Side-chain swaps in an antibody Fv against a rhodanese domain-containing protein

The target was a rhodanese domain-containing protein from Actinomycetota: MALGINNSPSIEPEQLEKLIQDGFKLIDVREQDEWNAGHHKSAEHIPMGMITDNMNKFKDSEKYIFVCRSGARSGRVTNFIASQDIESYNLSGGMKELQNFTEKIFNSEGNPGQII

The starting Fv, numbered sequentially along each chain, was: VH: QVQLQESGPGLVKPSETLSLTCTVSGGFSEDEYYIFGWIRQPPGKGLEWIGSIDNYGMSYYNPSLKSRVTISVDTSKNQFSLKMNSMTAADTAVYYCAREVGIVVRGSLGYIRYIIAYWGQGTLVTVSS VL: QSALTQPPSVSGAPGQRVAISCTGSSALIGPRNKVHWYQQLPRTAPKLLIYGNDKRLSGVPDRFSGSQSGTSASLVITGLQPEDEADYFCQSTDSSTRAKVFGTGTKVTVL

All structures and changes in binding were computed, not measured.

Step 1. Heavy-chain Y111F and Y114F removed the hydroxyls from two CDR-H3 rings, the first resting on target E87, the second on A82 and S83. What the swaps produced was tighter predicted binding, and this design became the parent, the base for further swaps. F111 added target A82, I86 and Y89, while F114 kept its partners. Less polar rings may have suited this patch, though neither swap was tested alone.

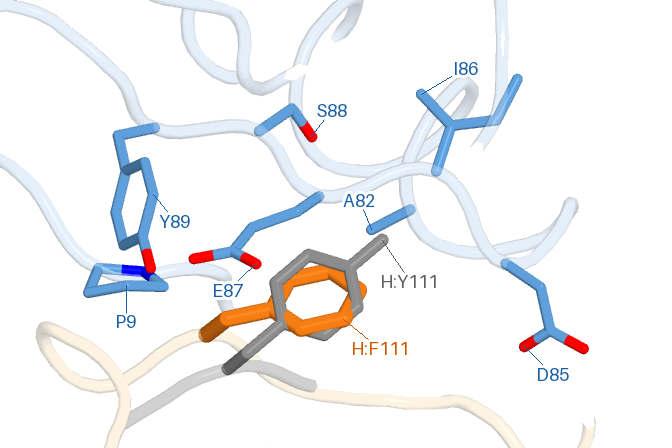
Heavy-chain Y111F near target A82, I86, E87 and Y89, with the old side chain gray, the new orange and target residues blue. Each close-up shows one of several predicted models, with close polar atoms joined by dashes; the discussion ignores those that don't recur across predictions.

Step 2. Heavy-chain G110M and F114L replaced a glycine grazing target P9 and Y89 and the ring on A82 and S83. Carrying both, the binder was impaired in predicted binding, and the parent stayed. M110 gained nothing, and L114 traded target A82 for I5. Leucine perhaps covered that helix less well than a flat ring.

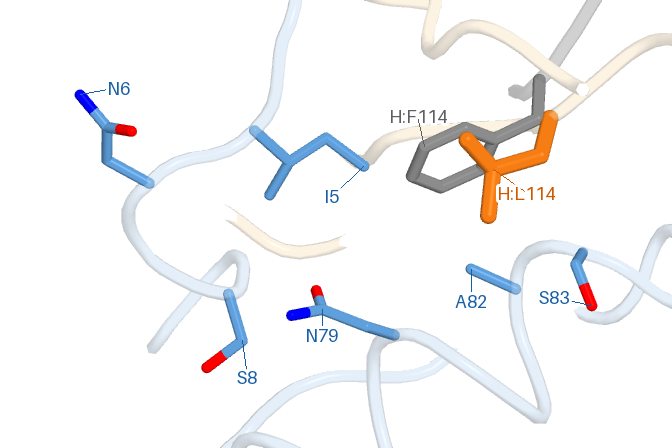
Heavy-chain F114L near target I5, A82 and S83.

Step 3. Heavy-chain Y60F altered a CDR-H2 tyrosine that touched target F80 and Q84 and hydrogen-bonded to the S83 backbone; heavy-chain F111Q replaced the ring against A82, I86, E87 and Y89. The pair was expected to raise affinity and was carried forward. F60 retained target Q84, and Q111 retained E87 and Y89. These reduced contacts did not explain the gain.

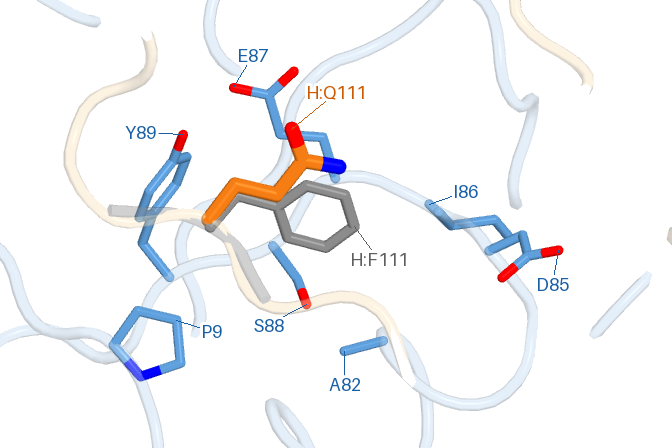
Heavy-chain F111Q near target E87 and Y89.

Step 4. Heavy-chain Q111N shortened the side chain on target E87 and Y89. Light-chain R98L removed a CDR-L3 arginine that lay against target Q84 and I86 and bonded to the Q84 backbone. The verdict was a large predicted loss, so both were dropped. No reliable complex emerged, but leucine's side chain could not have supplied that hydrogen bond.

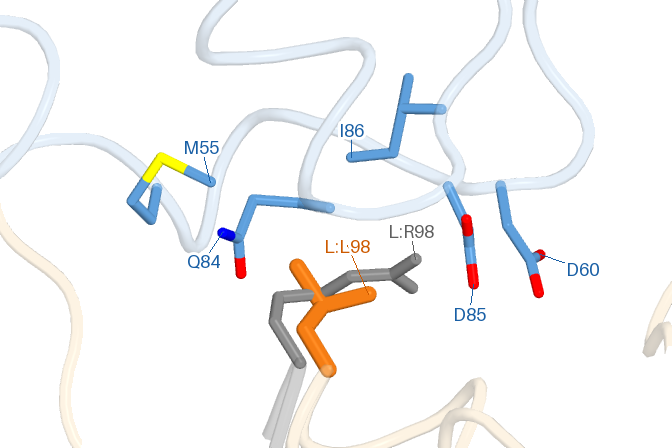
Light-chain R98L near target Q84 and I86.

Step 5. Heavy-chain S108I and I112E changed a CDR-H3 serine skimming target Y89 and an isoleucine nestled against I5 and P9. What they produced was far weaker predicted binding, and neither was kept. The binder could not be placed with confidence; a charge between nonpolar residues was a plausible cause.

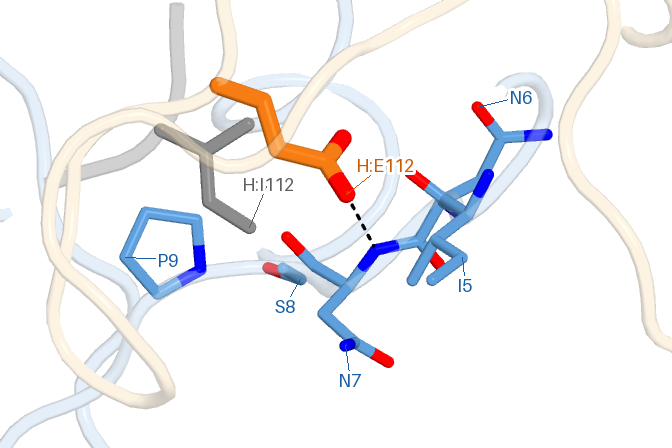
Heavy-chain I112E near target I5 and P9.

Step 6. Heavy-chain D31H and V101F changed a CDR-H1 aspartate just reaching target N7 and a CDR-H3 valine on target L3. With these, the binder was predicted to bind less well, and the parent stood. Both new residues kept the same neighbors, leaving the loss unexplained.

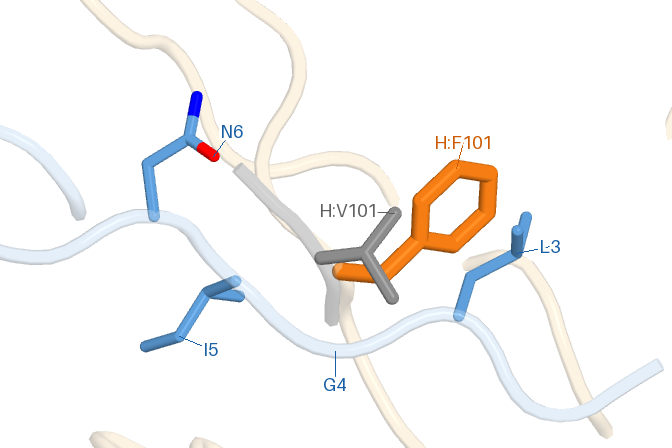
Heavy-chain V101F near target L3.

Step 7. Heavy-chain V101A trimmed the valine on target L3, while heavy-chain L109N replaced a leucine against target L19, F24 and Y89. The swaps were expected to lower affinity and were discarded. The binder shifted, with A101 meeting target M1 and N109 holding only Y89. A polar amide probably suited that hydrophobic cluster poorly.

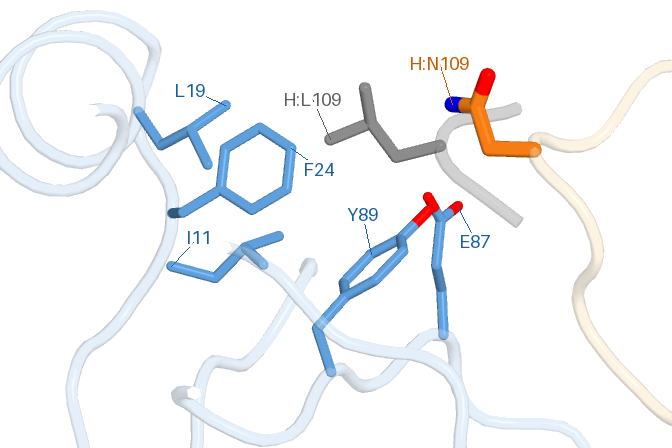
Heavy-chain L109N near target L19, F24 and Y89.

Step 8. Heavy-chain Y33V and F114S removed two rings. Y33, in CDR-H1, had touched target N79 and shared a backbone hydrogen bond with N6; F114 had covered target N79, A82 and S83. The computed verdict was a large loss, and the parent remained. Without a trustworthy structure, lost packing on the helix was only a likely explanation.

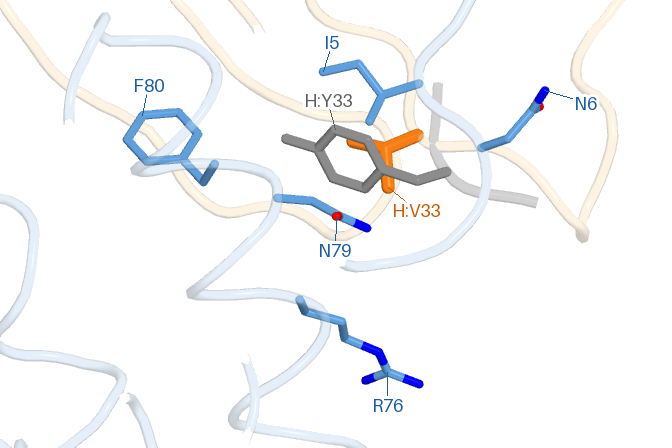
Heavy-chain Y33V near target N6 and N79.

Step 9. Heavy-chain F114S again removed the ring on target N79, A82 and S83, now with light-chain R32H, at a CDR-L1 position touching target D60 and S61. The result was much weaker predicted binding, and both were rejected. S114 formed hydrogen bonds to target S83 and D85 but lost N79 and A82; H32 lost target S61. New polar bonds apparently could not repay the lost packing.

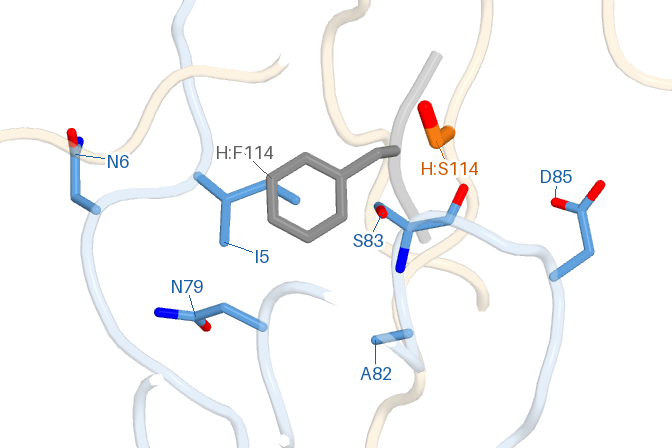
Heavy-chain F114S near target N79, A82, S83 and D85.

Step 10. Heavy-chain I35V shortened a residue brushing target S83, and heavy-chain G102L enlarged a glycine bonded backbone to backbone with target I5. Carrying them, the binder was severely impaired in predicted binding and was set aside. V35 changed little, but L102 lost the bond, and heavy-chain I112 left target I5. Leucine may have crowded the target's N-terminal stretch.

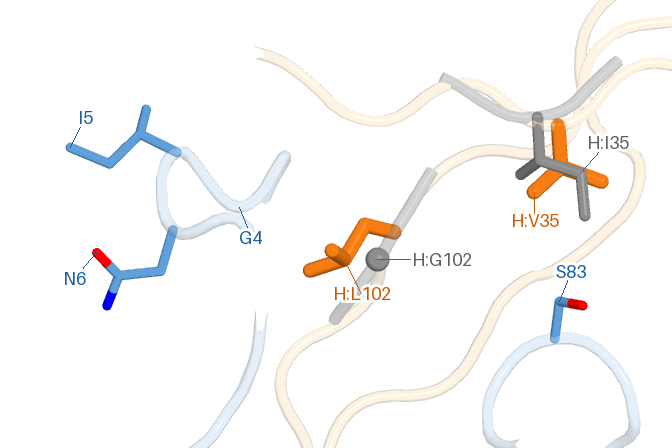
Heavy-chain G102L and I35V near target G4, I5 and S83.

Step 11. Heavy-chain Y33L and G110I replaced the tyrosine engaging target N6 and N79 and the glycine skirting P9 and Y89. They were expected to lower affinity sharply and were not retained. L33 kept target N79 but lost the N6 backbone bond, while I110 stayed peripheral. Heavy-chain G102 also lost its bond to target I5, suggesting that the ring had helped align these backbones.

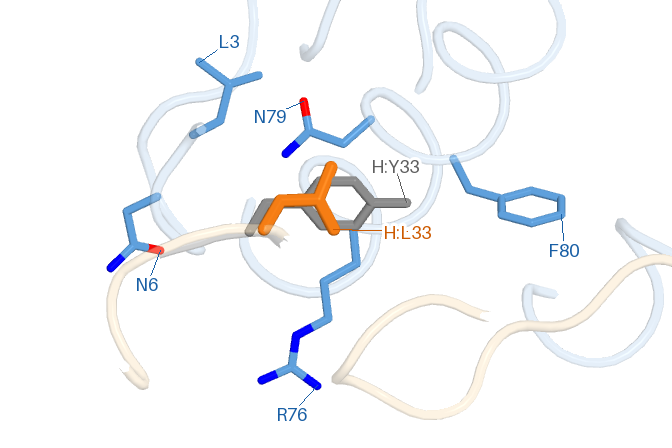
Heavy-chain Y33L near target N6 and N79.

Step 12. Heavy-chain Y56T replaced a CDR-H2 ring on target R76, and light-chain S95I a serine scarcely reaching target D60. The verdict was a large modelled loss, leaving the parent in place. T56 still met target R76, and I95 pressed on target D60. Losing an aromatic partner for arginine, or putting hydrocarbon against a carboxylate, could have been responsible.

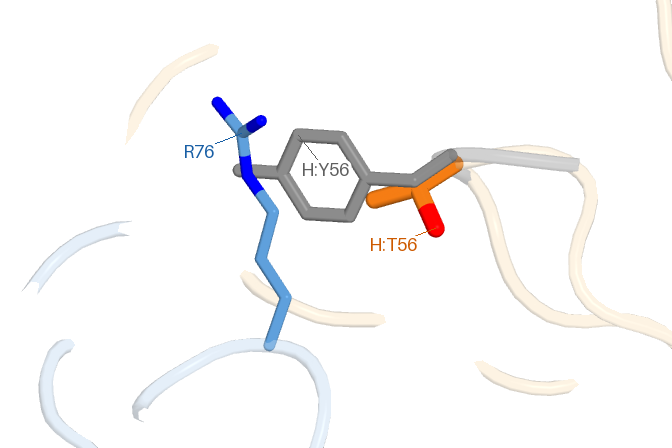
Heavy-chain Y56T near target R76.

Step 13. Heavy-chain F60D and light-chain R98Q changed two residues on target Q84; the arginine also bonded to its backbone and touched I86. What they produced was weaker predicted binding, so neither advanced. D60 gained a hydrogen bond to target Q84, but Q98 lost the backbone bond and target I86. Glutamine may have lacked arginine's reach.

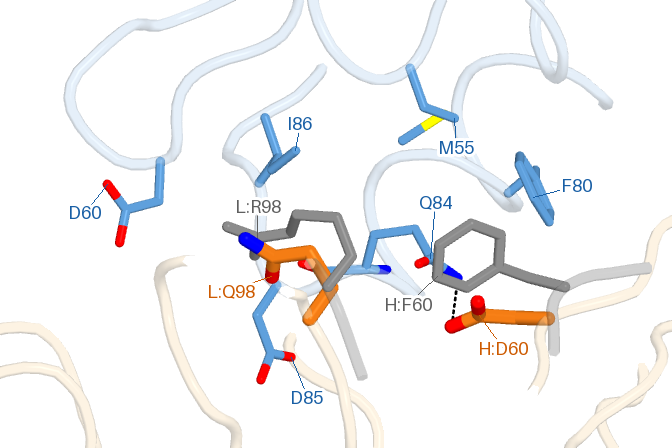
Light-chain R98Q and heavy-chain F60D near target Q84 and I86.

Step 14. Heavy-chain G102A and G110N replaced the glycine bonded to target I5 and the one grazing P9 and Y89. Carrying both, the binder was about unchanged in predicted binding, and the parent was kept. A102 lost the bond, and N110 remained marginal. That bond thus seemed dispensable, making bulk a likelier culprit in step 10.

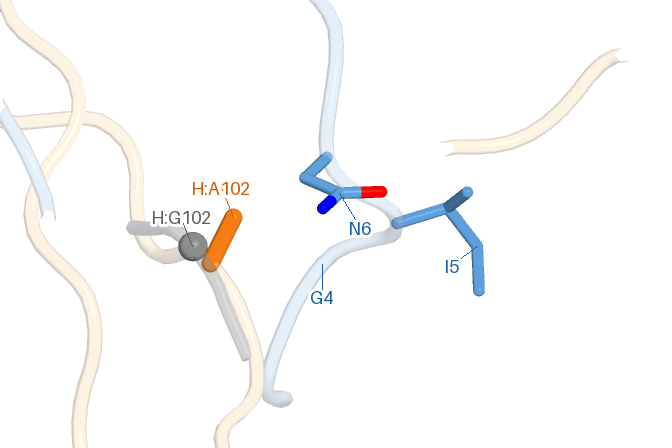
Heavy-chain G102A near target G4, I5 and N6.

Step 15. Heavy-chain I103T changed a CDR-H3 residue lightly touching target L3, and light-chain L57P a CDR-L2 leucine resting on it. Together they were expected to raise affinity, and they entered the parent. Heavy-chain T103 and V101 now met target M1, which P57 only grazed. Heavy-chain Y118 reached target L3, and heavy-chain Y33 took over from G102 in bonding to target I5. The target's N-terminus had perhaps found a better seat.

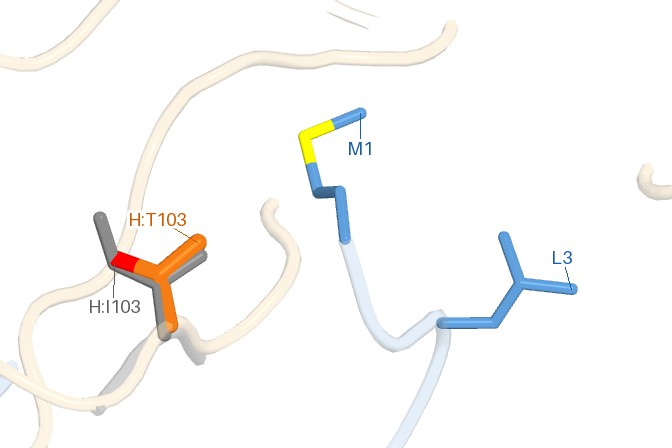
Heavy-chain I103T near target M1 and L3.

Step 16. Heavy-chain V104E changed a valine with no consistent target partner, and heavy-chain Q111F replaced the glutamine on target E87 and Y89. The verdict was a predicted loss, and both were dropped. F111 regained target A82 and I86, and E104 brushed target I5, but heavy-chain V101 and T103 lost target M1. The new charge may have unsettled the N-terminus, although step 3 had also favored the design with Q111.

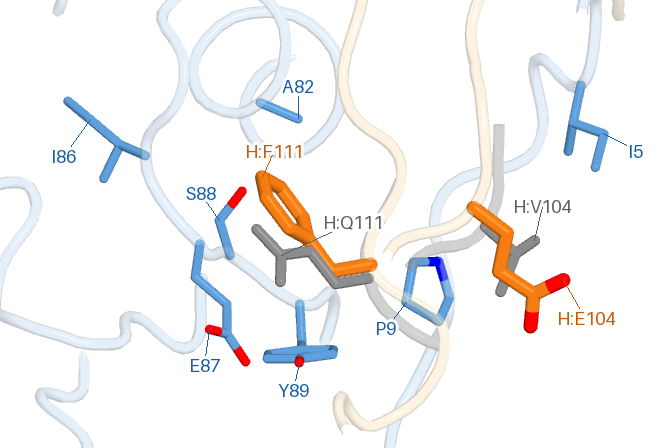
Heavy-chain Q111F and V104E near target I5, A82, I86, E87 and Y89.

The best design came from step 15 and was predicted to bind far better than the start. It carried heavy-chain Y60F, I103T, Y111Q and Y114F and light-chain L57P: VH: QVQLQESGPGLVKPSETLSLTCTVSGGFSEDEYYIFGWIRQPPGKGLEWIGSIDNYGMSFYNPSLKSRVTISVDTSKNQFSLKMNSMTAADTAVYYCAREVGTVVRGSLGQIRFIIAYWGQGTLVTVSS VL: QSALTQPPSVSGAPGQRVAISCTGSSALIGPRNKVHWYQQLPRTAPKLLIYGNDKRPSGVPDRFSGSQSGTSASLVITGLQPEDEADYFCQSTDSSTRAKVFGTGTKVTVL

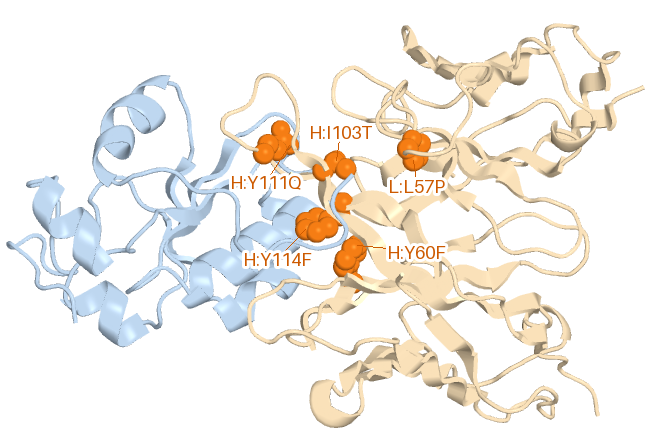
The final complex, with the target pale blue, the binder pale orange and side chains changed from the start as orange spheres.

Because swaps came in pairs, single-position preferences remained inferences. On the heavy chain, the predictions favored aromatic rings at 33, 56, 60 and 114, along the target helix from R76 to Q84. They favored aliphatic side chains at heavy-chain 109, against target L19, F24 and Y89, and at 112, against I5 and P9. Heavy-chain valine 101 and threonine 103, with light-chain proline 57, suited the target's N-terminus, and glutamine sufficed at heavy-chain 111. Light-chain arginines were preferred at 32, by target D60, and at 98, by target Q84 and I86. The predictions argued against shrinking the helix-facing rings, putting polar groups on the hydrophobic patches, adding much bulk at heavy-chain 102, or assuming that extra contacts meant a better design.